Nanobody variants against a Mycobacteriales toxin

The nanobody covered a largely helical surface of a Mycobacteriales toxin, together with a neighbouring strand and loop near the toxin's N-terminus. Nonpolar side chains and glycines lay there among charged residues of both signs.

Toxin sequence: MTVSRYTVNITSTARKELAKIVRANAQLGKQLGSAIDALADNPRPHGCKKLQSVEGYRIRVREYRVLYTVSDAAITVQVFRVSKRGAAY

Starting nanobody: EVQLLESGGGEVQPGGSLRLSCAASGFTFDDDFSSWYRQAPGKQREWVSVIDSGGITNYAESVKGRFTISRDNAKNTLYLQMSSLRAEDTAVYYCVRFGFKNIGGRFQFLDYWGQGTLVTVKP

Modelled complex:
């Protein structure tokens, strides 16, 4: 029996952030998209870290962070920020 | 089936102009980006320009002020107007359509590439 894939949702804020990155660097956009999609298969991959001040996790892709929450009960990942490391607070 | 067909390449003198076209069919995206890339013989492929679905554009520094990207949504066609062409602009130019798509619970970045059209700038 395979474990169910998580549904990956992206907030409007994170989608706008991602679009800005894709406009500047399509290859980086592709890398970010692949990393986000991989959360559907494993929402807590190697290298993820739990956030301290808010609920959720982050993964790193090049100079960017993807901030997301995981609901195991709903089998859902929600990406709420995609921001440059050290810039997004 | 996704198809991207470039046209408009050819030989041109330095300082000349060409307009490349790329007709697209067979795909949709939630967010849609259209881009031109180029590859000179023996060189790595390099990005030239991008336009998003809202019409926001960006350009590689080497082509700013000389190239203009545009799209015609009614014809689903991407254009690259090239002017003040130089020898270093000689390359195969590729049309690329890409974006993000939610299908079957997957969040995917997909890109589709045309076959390329050759632009040669000669004295």
């Amino acid at each position: 029996m395979t474990v169910s894939r998580y549904t990956v949702n992206i907030t409007s804020t994170a989608r706008k952030e991602l679009a800005k990155i894709v406009r500047a660097n399509a290859q980086l956009g592709k890398q970010l998209g692949s990393a986000i999609d991989a959360l559907a298969d494993n929402p807590r991959p190697h290298g993820c870290k739990k956030l301290q001040s808010v609920e959720g996790y982050r993964i790193r892709v090049r100079e960017y962070r993807v901030l997301y929450t995981v609901s195991d009960a709903a089998i859902t990942v929600q990406v709420f920020r995609v921001s440059k490391r050290g810039a997004a607070y | 089936e996704v198809q991207l067909l470039e046209s408009g390449g050819g030989e041109v003198q330095p300082g000349g102009s060409l307009r490349l076209s790329c007709a697209a069919s067979g795909f949709t995206f939630d967010d849609d980006f259209s881009s031109w890339y180029r590859q000179a013989p023996g060189k790595q492929r390099e990005w030239v320009s991008v336009i998003d679905s809202g019409g926001i554009t960006n350009y590689a520094e080497s082509v700013k002020g000389r190239f203009t990207i545009s799209r015609d949504n009614a014809k689903n066609t991407l254009y690259l107007q090239m002017s003040s062409l130089r020898a270093e602009d000689t390359a195969v130019y590729y049309c690329v359509r890409f974006g993000f798509k939610n299908i079957g619970g997957r969040f995917q970045f997909l890109d589709y590439w045309g076959q390329g059209t050759l632009v040669t700038v000669k004295p």

All structures and changes in binding described here were computed, and none was measured. Every mutation was made in the nanobody, and each mutant was compared with its parent, the best design up to that point.

1. G105F added a ring to a CDR3 glycine that only grazed toxin R5 through V8. Predicted affinity stood about level with the parent's, and the mutation was not kept. F105 lay against toxin T7 and formed a main-chain hydrogen bond with V8, while nanobody N102 gained hydrogen bonds to toxin V8 and R15. Nanobody R106 lost its packing against toxin R5, perhaps offsetting these additions.

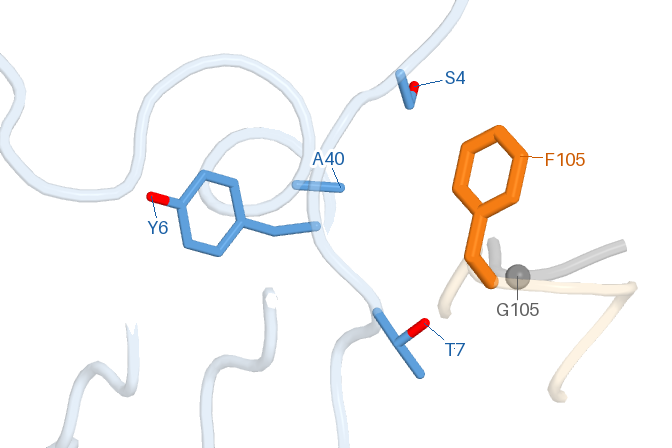
G105F, with the old residue in gray, the new one in orange, and toxin S4, Y6, T7 and A40 in blue. Here and below, any dashes link polar atoms that lie close in one sampled model; the description keeps to bonds found in a majority of the models.

2. F107A removed a CDR3 ring that rested on toxin V8, I10, L18 and I36. Scored against the toxin, the mutant showed a predicted loss in affinity and was dropped. It could not be placed reliably, but alanine probably left this nonpolar patch uncovered.

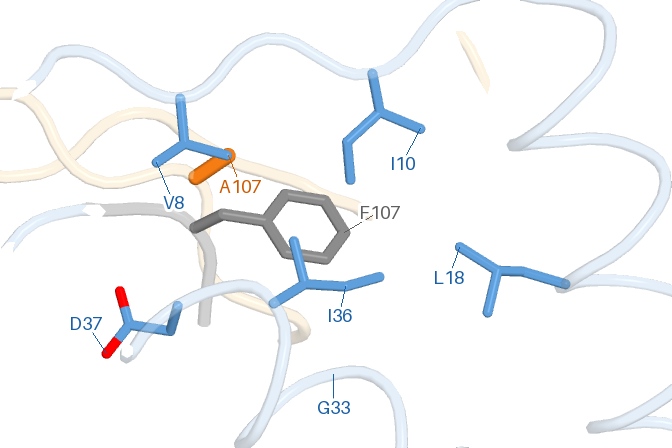
F107A with toxin V8, I10, L18, G33, I36 and D37.

3. I56A shortened a CDR2 side chain lying against toxin R23. It left the nanobody about as good a predicted binder, so the parent stayed. A56 hardly reached R23 and nanobody D52 stopped packing against it, suggesting that this packing contributed little.

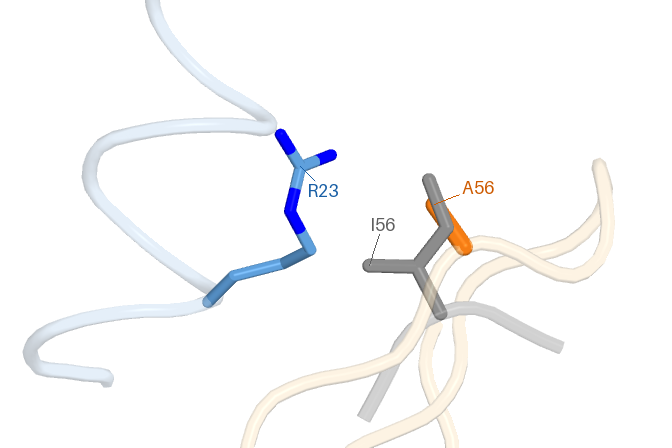
I56A beside toxin R23.

4. I56E put an acid in place of the same contact with toxin R23. Computed affinity was roughly level with that of the parent, which was retained. E56 leaned on R23 without forming a salt bridge, which may explain why the opposite charge brought no benefit. Nanobody F33 lost its own packing there.

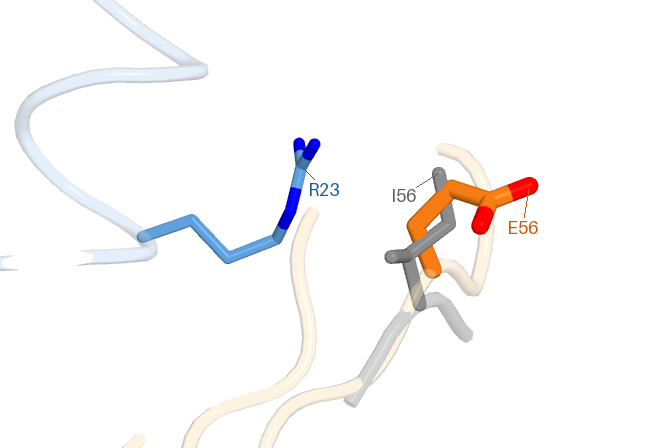
I56E beside toxin R23.

5. R106W replaced a CDR3 arginine that formed a salt bridge with toxin D37 and lay against the like-charged R5. The mutant showed a loss in modelled affinity and was discarded. Its position on the toxin was uncertain, but losing the salt bridge plausibly outweighed any relief from repulsion.

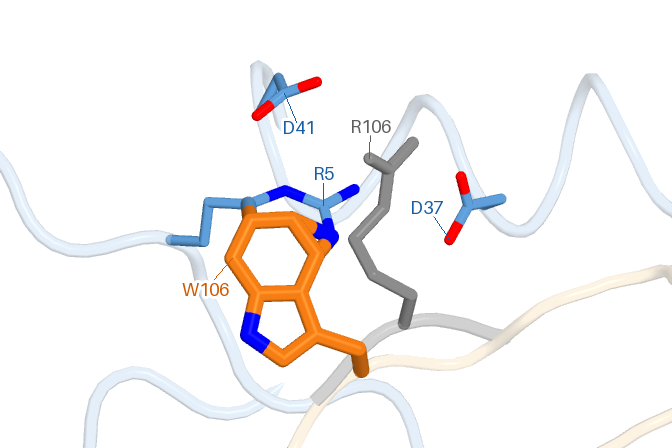
R106W with toxin R5, D37 and D41.

6. F107Y added a hydroxyl to the ring seated among toxin V8, I10, L18 and I36. It left the nanobody a weaker predicted binder and was not kept. No dependable model of the complex emerged, though a polar group would likely be costly to bury in such greasy surroundings.

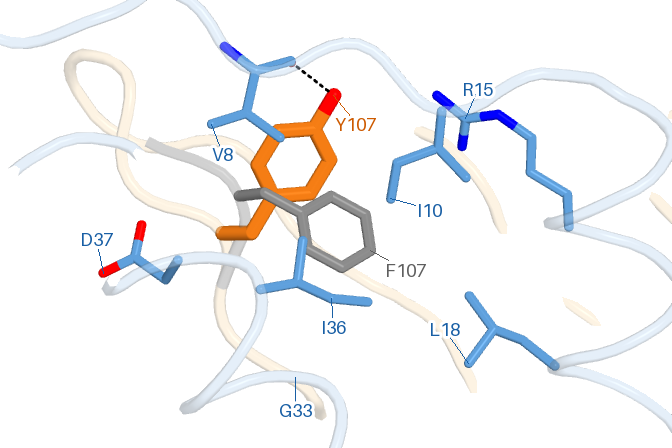
F107Y with toxin V8, I10, R15, L18, G33, I36 and D37.

7. F33L exchanged a CDR1 ring touching toxin A19, V22 and R23 for a smaller hydrophobe. Expected affinity stood close to the parent's, and the parent remained. L33 still covered A19 and V22, which was apparently enough. Elsewhere, nanobody D31, F100 and F107 gained packing with toxin R15, G29 and D37, respectively, while F107 lost it with L18.

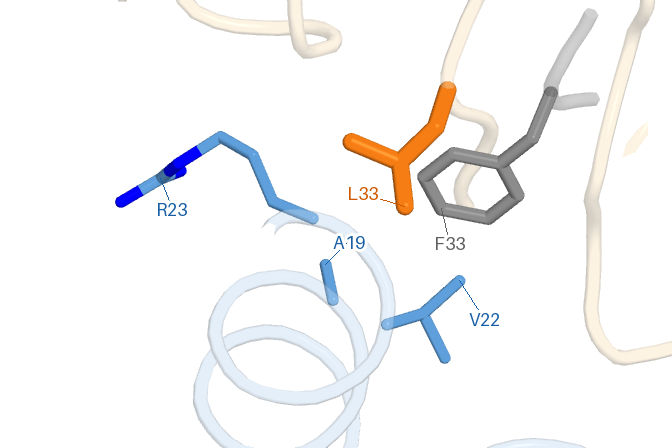
F33L with toxin A19, V22 and R23.

8. F109R put a positive charge where a CDR3 ring had rested on toxin K30. The result was a large predicted loss in affinity, and the mutant was dropped. Its contacts could not be trusted, but arginine probably both sacrificed nonpolar packing and repelled the lysine.

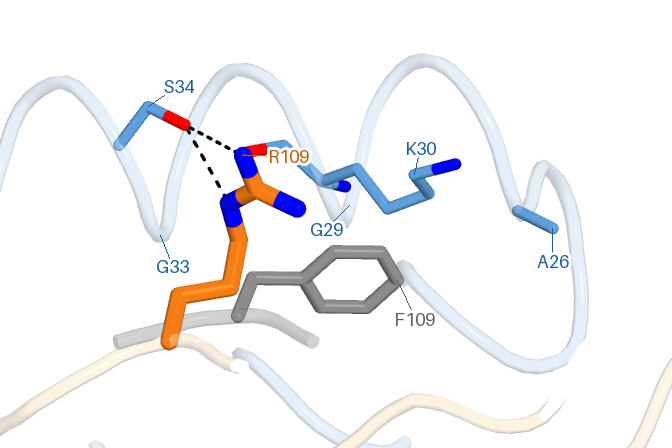
F109R with toxin A26, G29, K30, G33 and S34.

9. R106N substituted a short, neutral amide for the arginine paired with toxin D37. It made the nanobody a weaker binder in the prediction and was set aside. The bound arrangement was unclear, but polarity alone seemed unable to replace arginine's charge and reach.

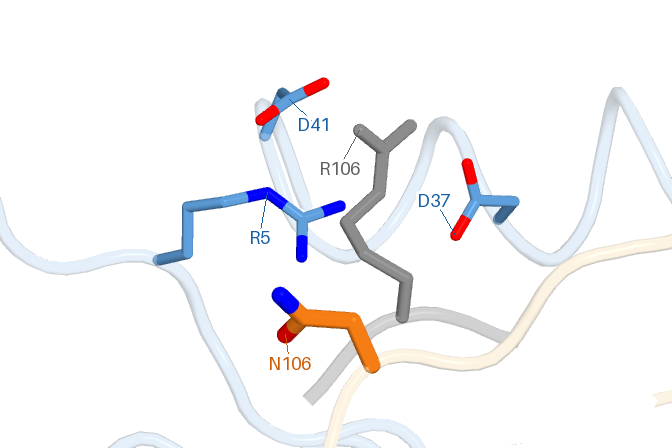
R106N laid onto the parent's pose, with toxin R5, D37 and D41.

10. R106V placed a small, branched hydrophobe at that site next to toxin R5 and D37. Predicted affinity fell below that of the parent, which stayed. Again no reliable structure resulted. With aromatic, polar and aliphatic replacements all disfavored, the missing salt bridge was the likeliest common cause.

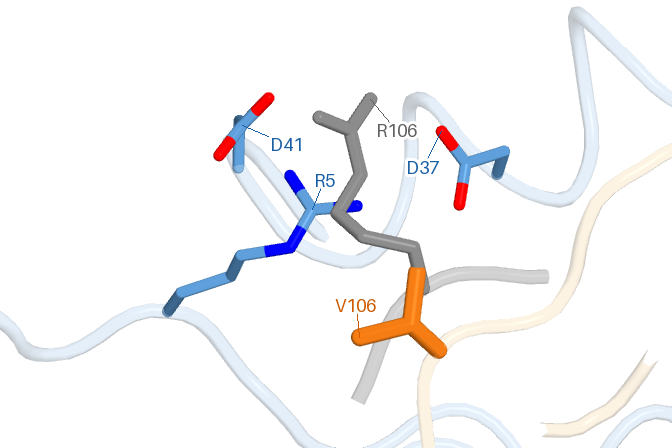
R106V with toxin R5, D37 and D41.

11. F100Y added a hydroxyl to the CDR3 ring lying on toxin L18 and V22. The mutant showed a computed gain in affinity and became the parent. Y100 kept those contacts, reached toxin G29 and G33, and hydrogen-bonded to the G29 backbone. Glycine leaves a helix's main chain accessible, which probably gave this hydroxyl a partner that the one at nanobody position 107 lacked.

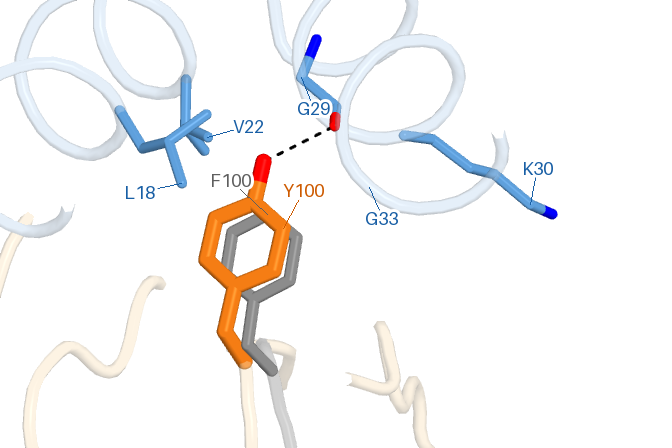
F100Y with toxin L18, V22, G29, K30 and G33.

12. G105P replaced the CDR3 glycine, which now brushed toxin Y6, T7 and V8. It left the nanobody a stronger predicted binder and was carried forward with F100Y. P105 settled against toxin R5. Since phenylalanine here had added contacts without benefit, proline may have helped mainly by stiffening the loop in a suitable shape.

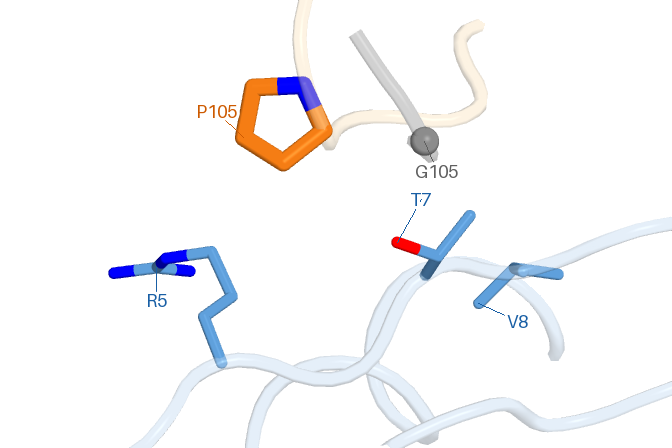
G105P with toxin R5, T7 and V8.

13. D52K reversed the charge of a CDR2 aspartate that touched toxin R23 and formed a salt bridge with it. Modelled affinity stood far below the parent's, and the mutation was rejected. The complex could not be predicted with confidence, but an attraction had presumably become a repulsion.

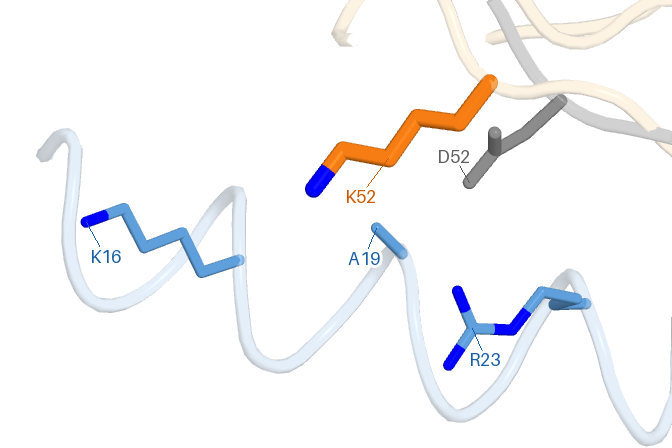
D52K with toxin K16, A19 and R23.

14. F98L trimmed a CDR3 side chain that contacted toxin V22 and A26. The mutant registered a predicted gain in affinity, making F98L+F100Y+G105P the parent. L98 only skimmed A26, nanobody F107 picked up packing with toxin L18, and nanobody Y100 lost it with toxin G33. These contacts did not clearly explain the gain, although a smaller residue may have let the loop settle better.

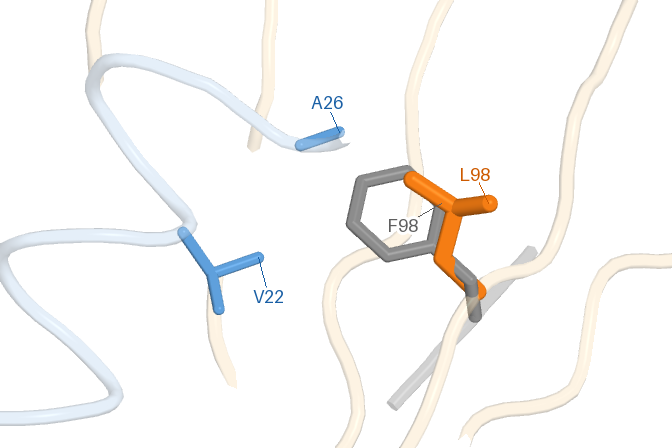
F98L with toxin V22 and A26.

15. N58D made an acid of a CDR2 amide that hydrogen-bonded to the backbone of toxin R23. It left a nanobody expected to bind more weakly and was not kept. D58 lay against R23 without that bond, and among other shifts, nanobody D52 and F107 lost packing with toxin R23 and L18, respectively. A likely cause was that aspartate cannot donate a hydrogen bond to a backbone carbonyl.

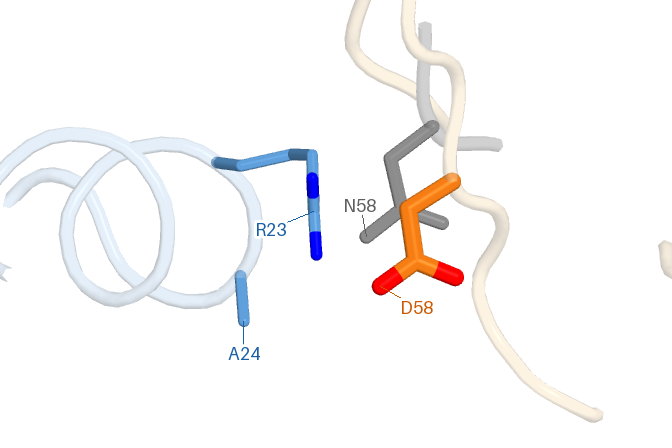
N58D with toxin R23 and A24.

16. Y100F removed the hydroxyl bonded to the backbone of toxin G29. Predicted affinity dropped below the parent's, so tyrosine stayed. F100 still rested on toxin L18 and V22, and nanobody F33 regained packing with toxin R23, but the hydrogen bond was gone. This reversal supported that bond as the source of tyrosine's advantage.

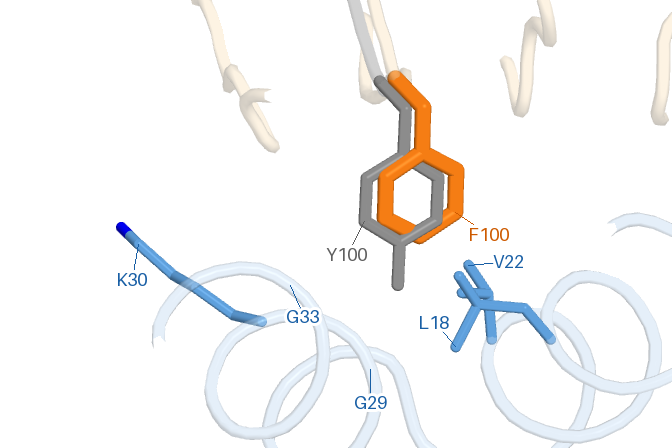
Y100F with toxin L18, V22, G29, K30 and G33.

17. F109W enlarged the CDR3 ring resting on toxin K30. The mutant showed a gain in computed affinity and was kept. W109 spread across toxin V22, A26, G29 and K30, probably because the small alanine and glycine left room for a broad ring. Nanobody P105 also gained packing with toxin T7, and nanobody R106 shifted its packing from toxin R5 to A40.

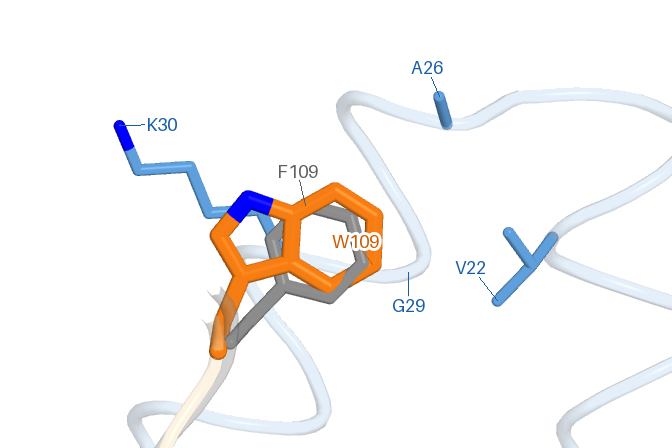
F109W with toxin V22, A26, G29 and K30.

The best design overall was F98L+F100Y+G105P+F109W, with all its mutations in CDR3. Its interface was modelled confidently, and it was predicted to bind far better than the starting nanobody.

Final nanobody: EVQLLESGGGEVQPGGSLRLSCAASGFTFDDDFSSWYRQAPGKQREWVSVIDSGGITNYAESVKGRFTISRDNAKNTLYLQMSSLRAEDTAVYYCVRLGYKNIGPRFQWLDYWGQGTLVTVKP

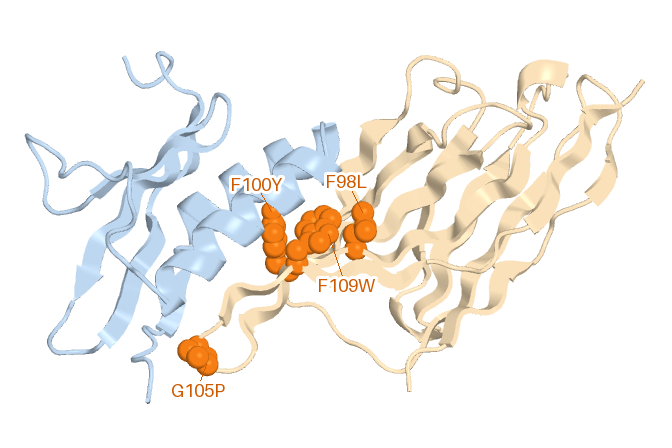
The final complex, with the toxin in pale blue, the nanobody in pale orange, and side chains that differ from the start as orange spheres.

Against this toxin, the predictions favored a CDR3 with aromatic rings matched to their sites: phenylalanine at 107 for the nonpolar patch around toxin I10 and I36, tyrosine at 100 to reach the toxin's G29 backbone, and tryptophan at 109 to cover the helix from V22 to K30. Proline at 105 and leucine at 98 were also preferred, possibly for their effect on loop shape.

Among the nanobody's polar positions, the predictions favored arginine at 106, paired with toxin D37 and D41 in the final model, aspartate at 52 for the charge of toxin R23, and asparagine at 58 for its backbone. Nanobody positions 33 and 56 tolerated the substitutions tried. The changes predicted to weaken binding were shrinking or hydroxylating F107, replacing R106, giving up the hydrogen bonds of N58 or Y100 and, above all, placing a positive charge at 52 or 109, opposite the toxin's basic residues.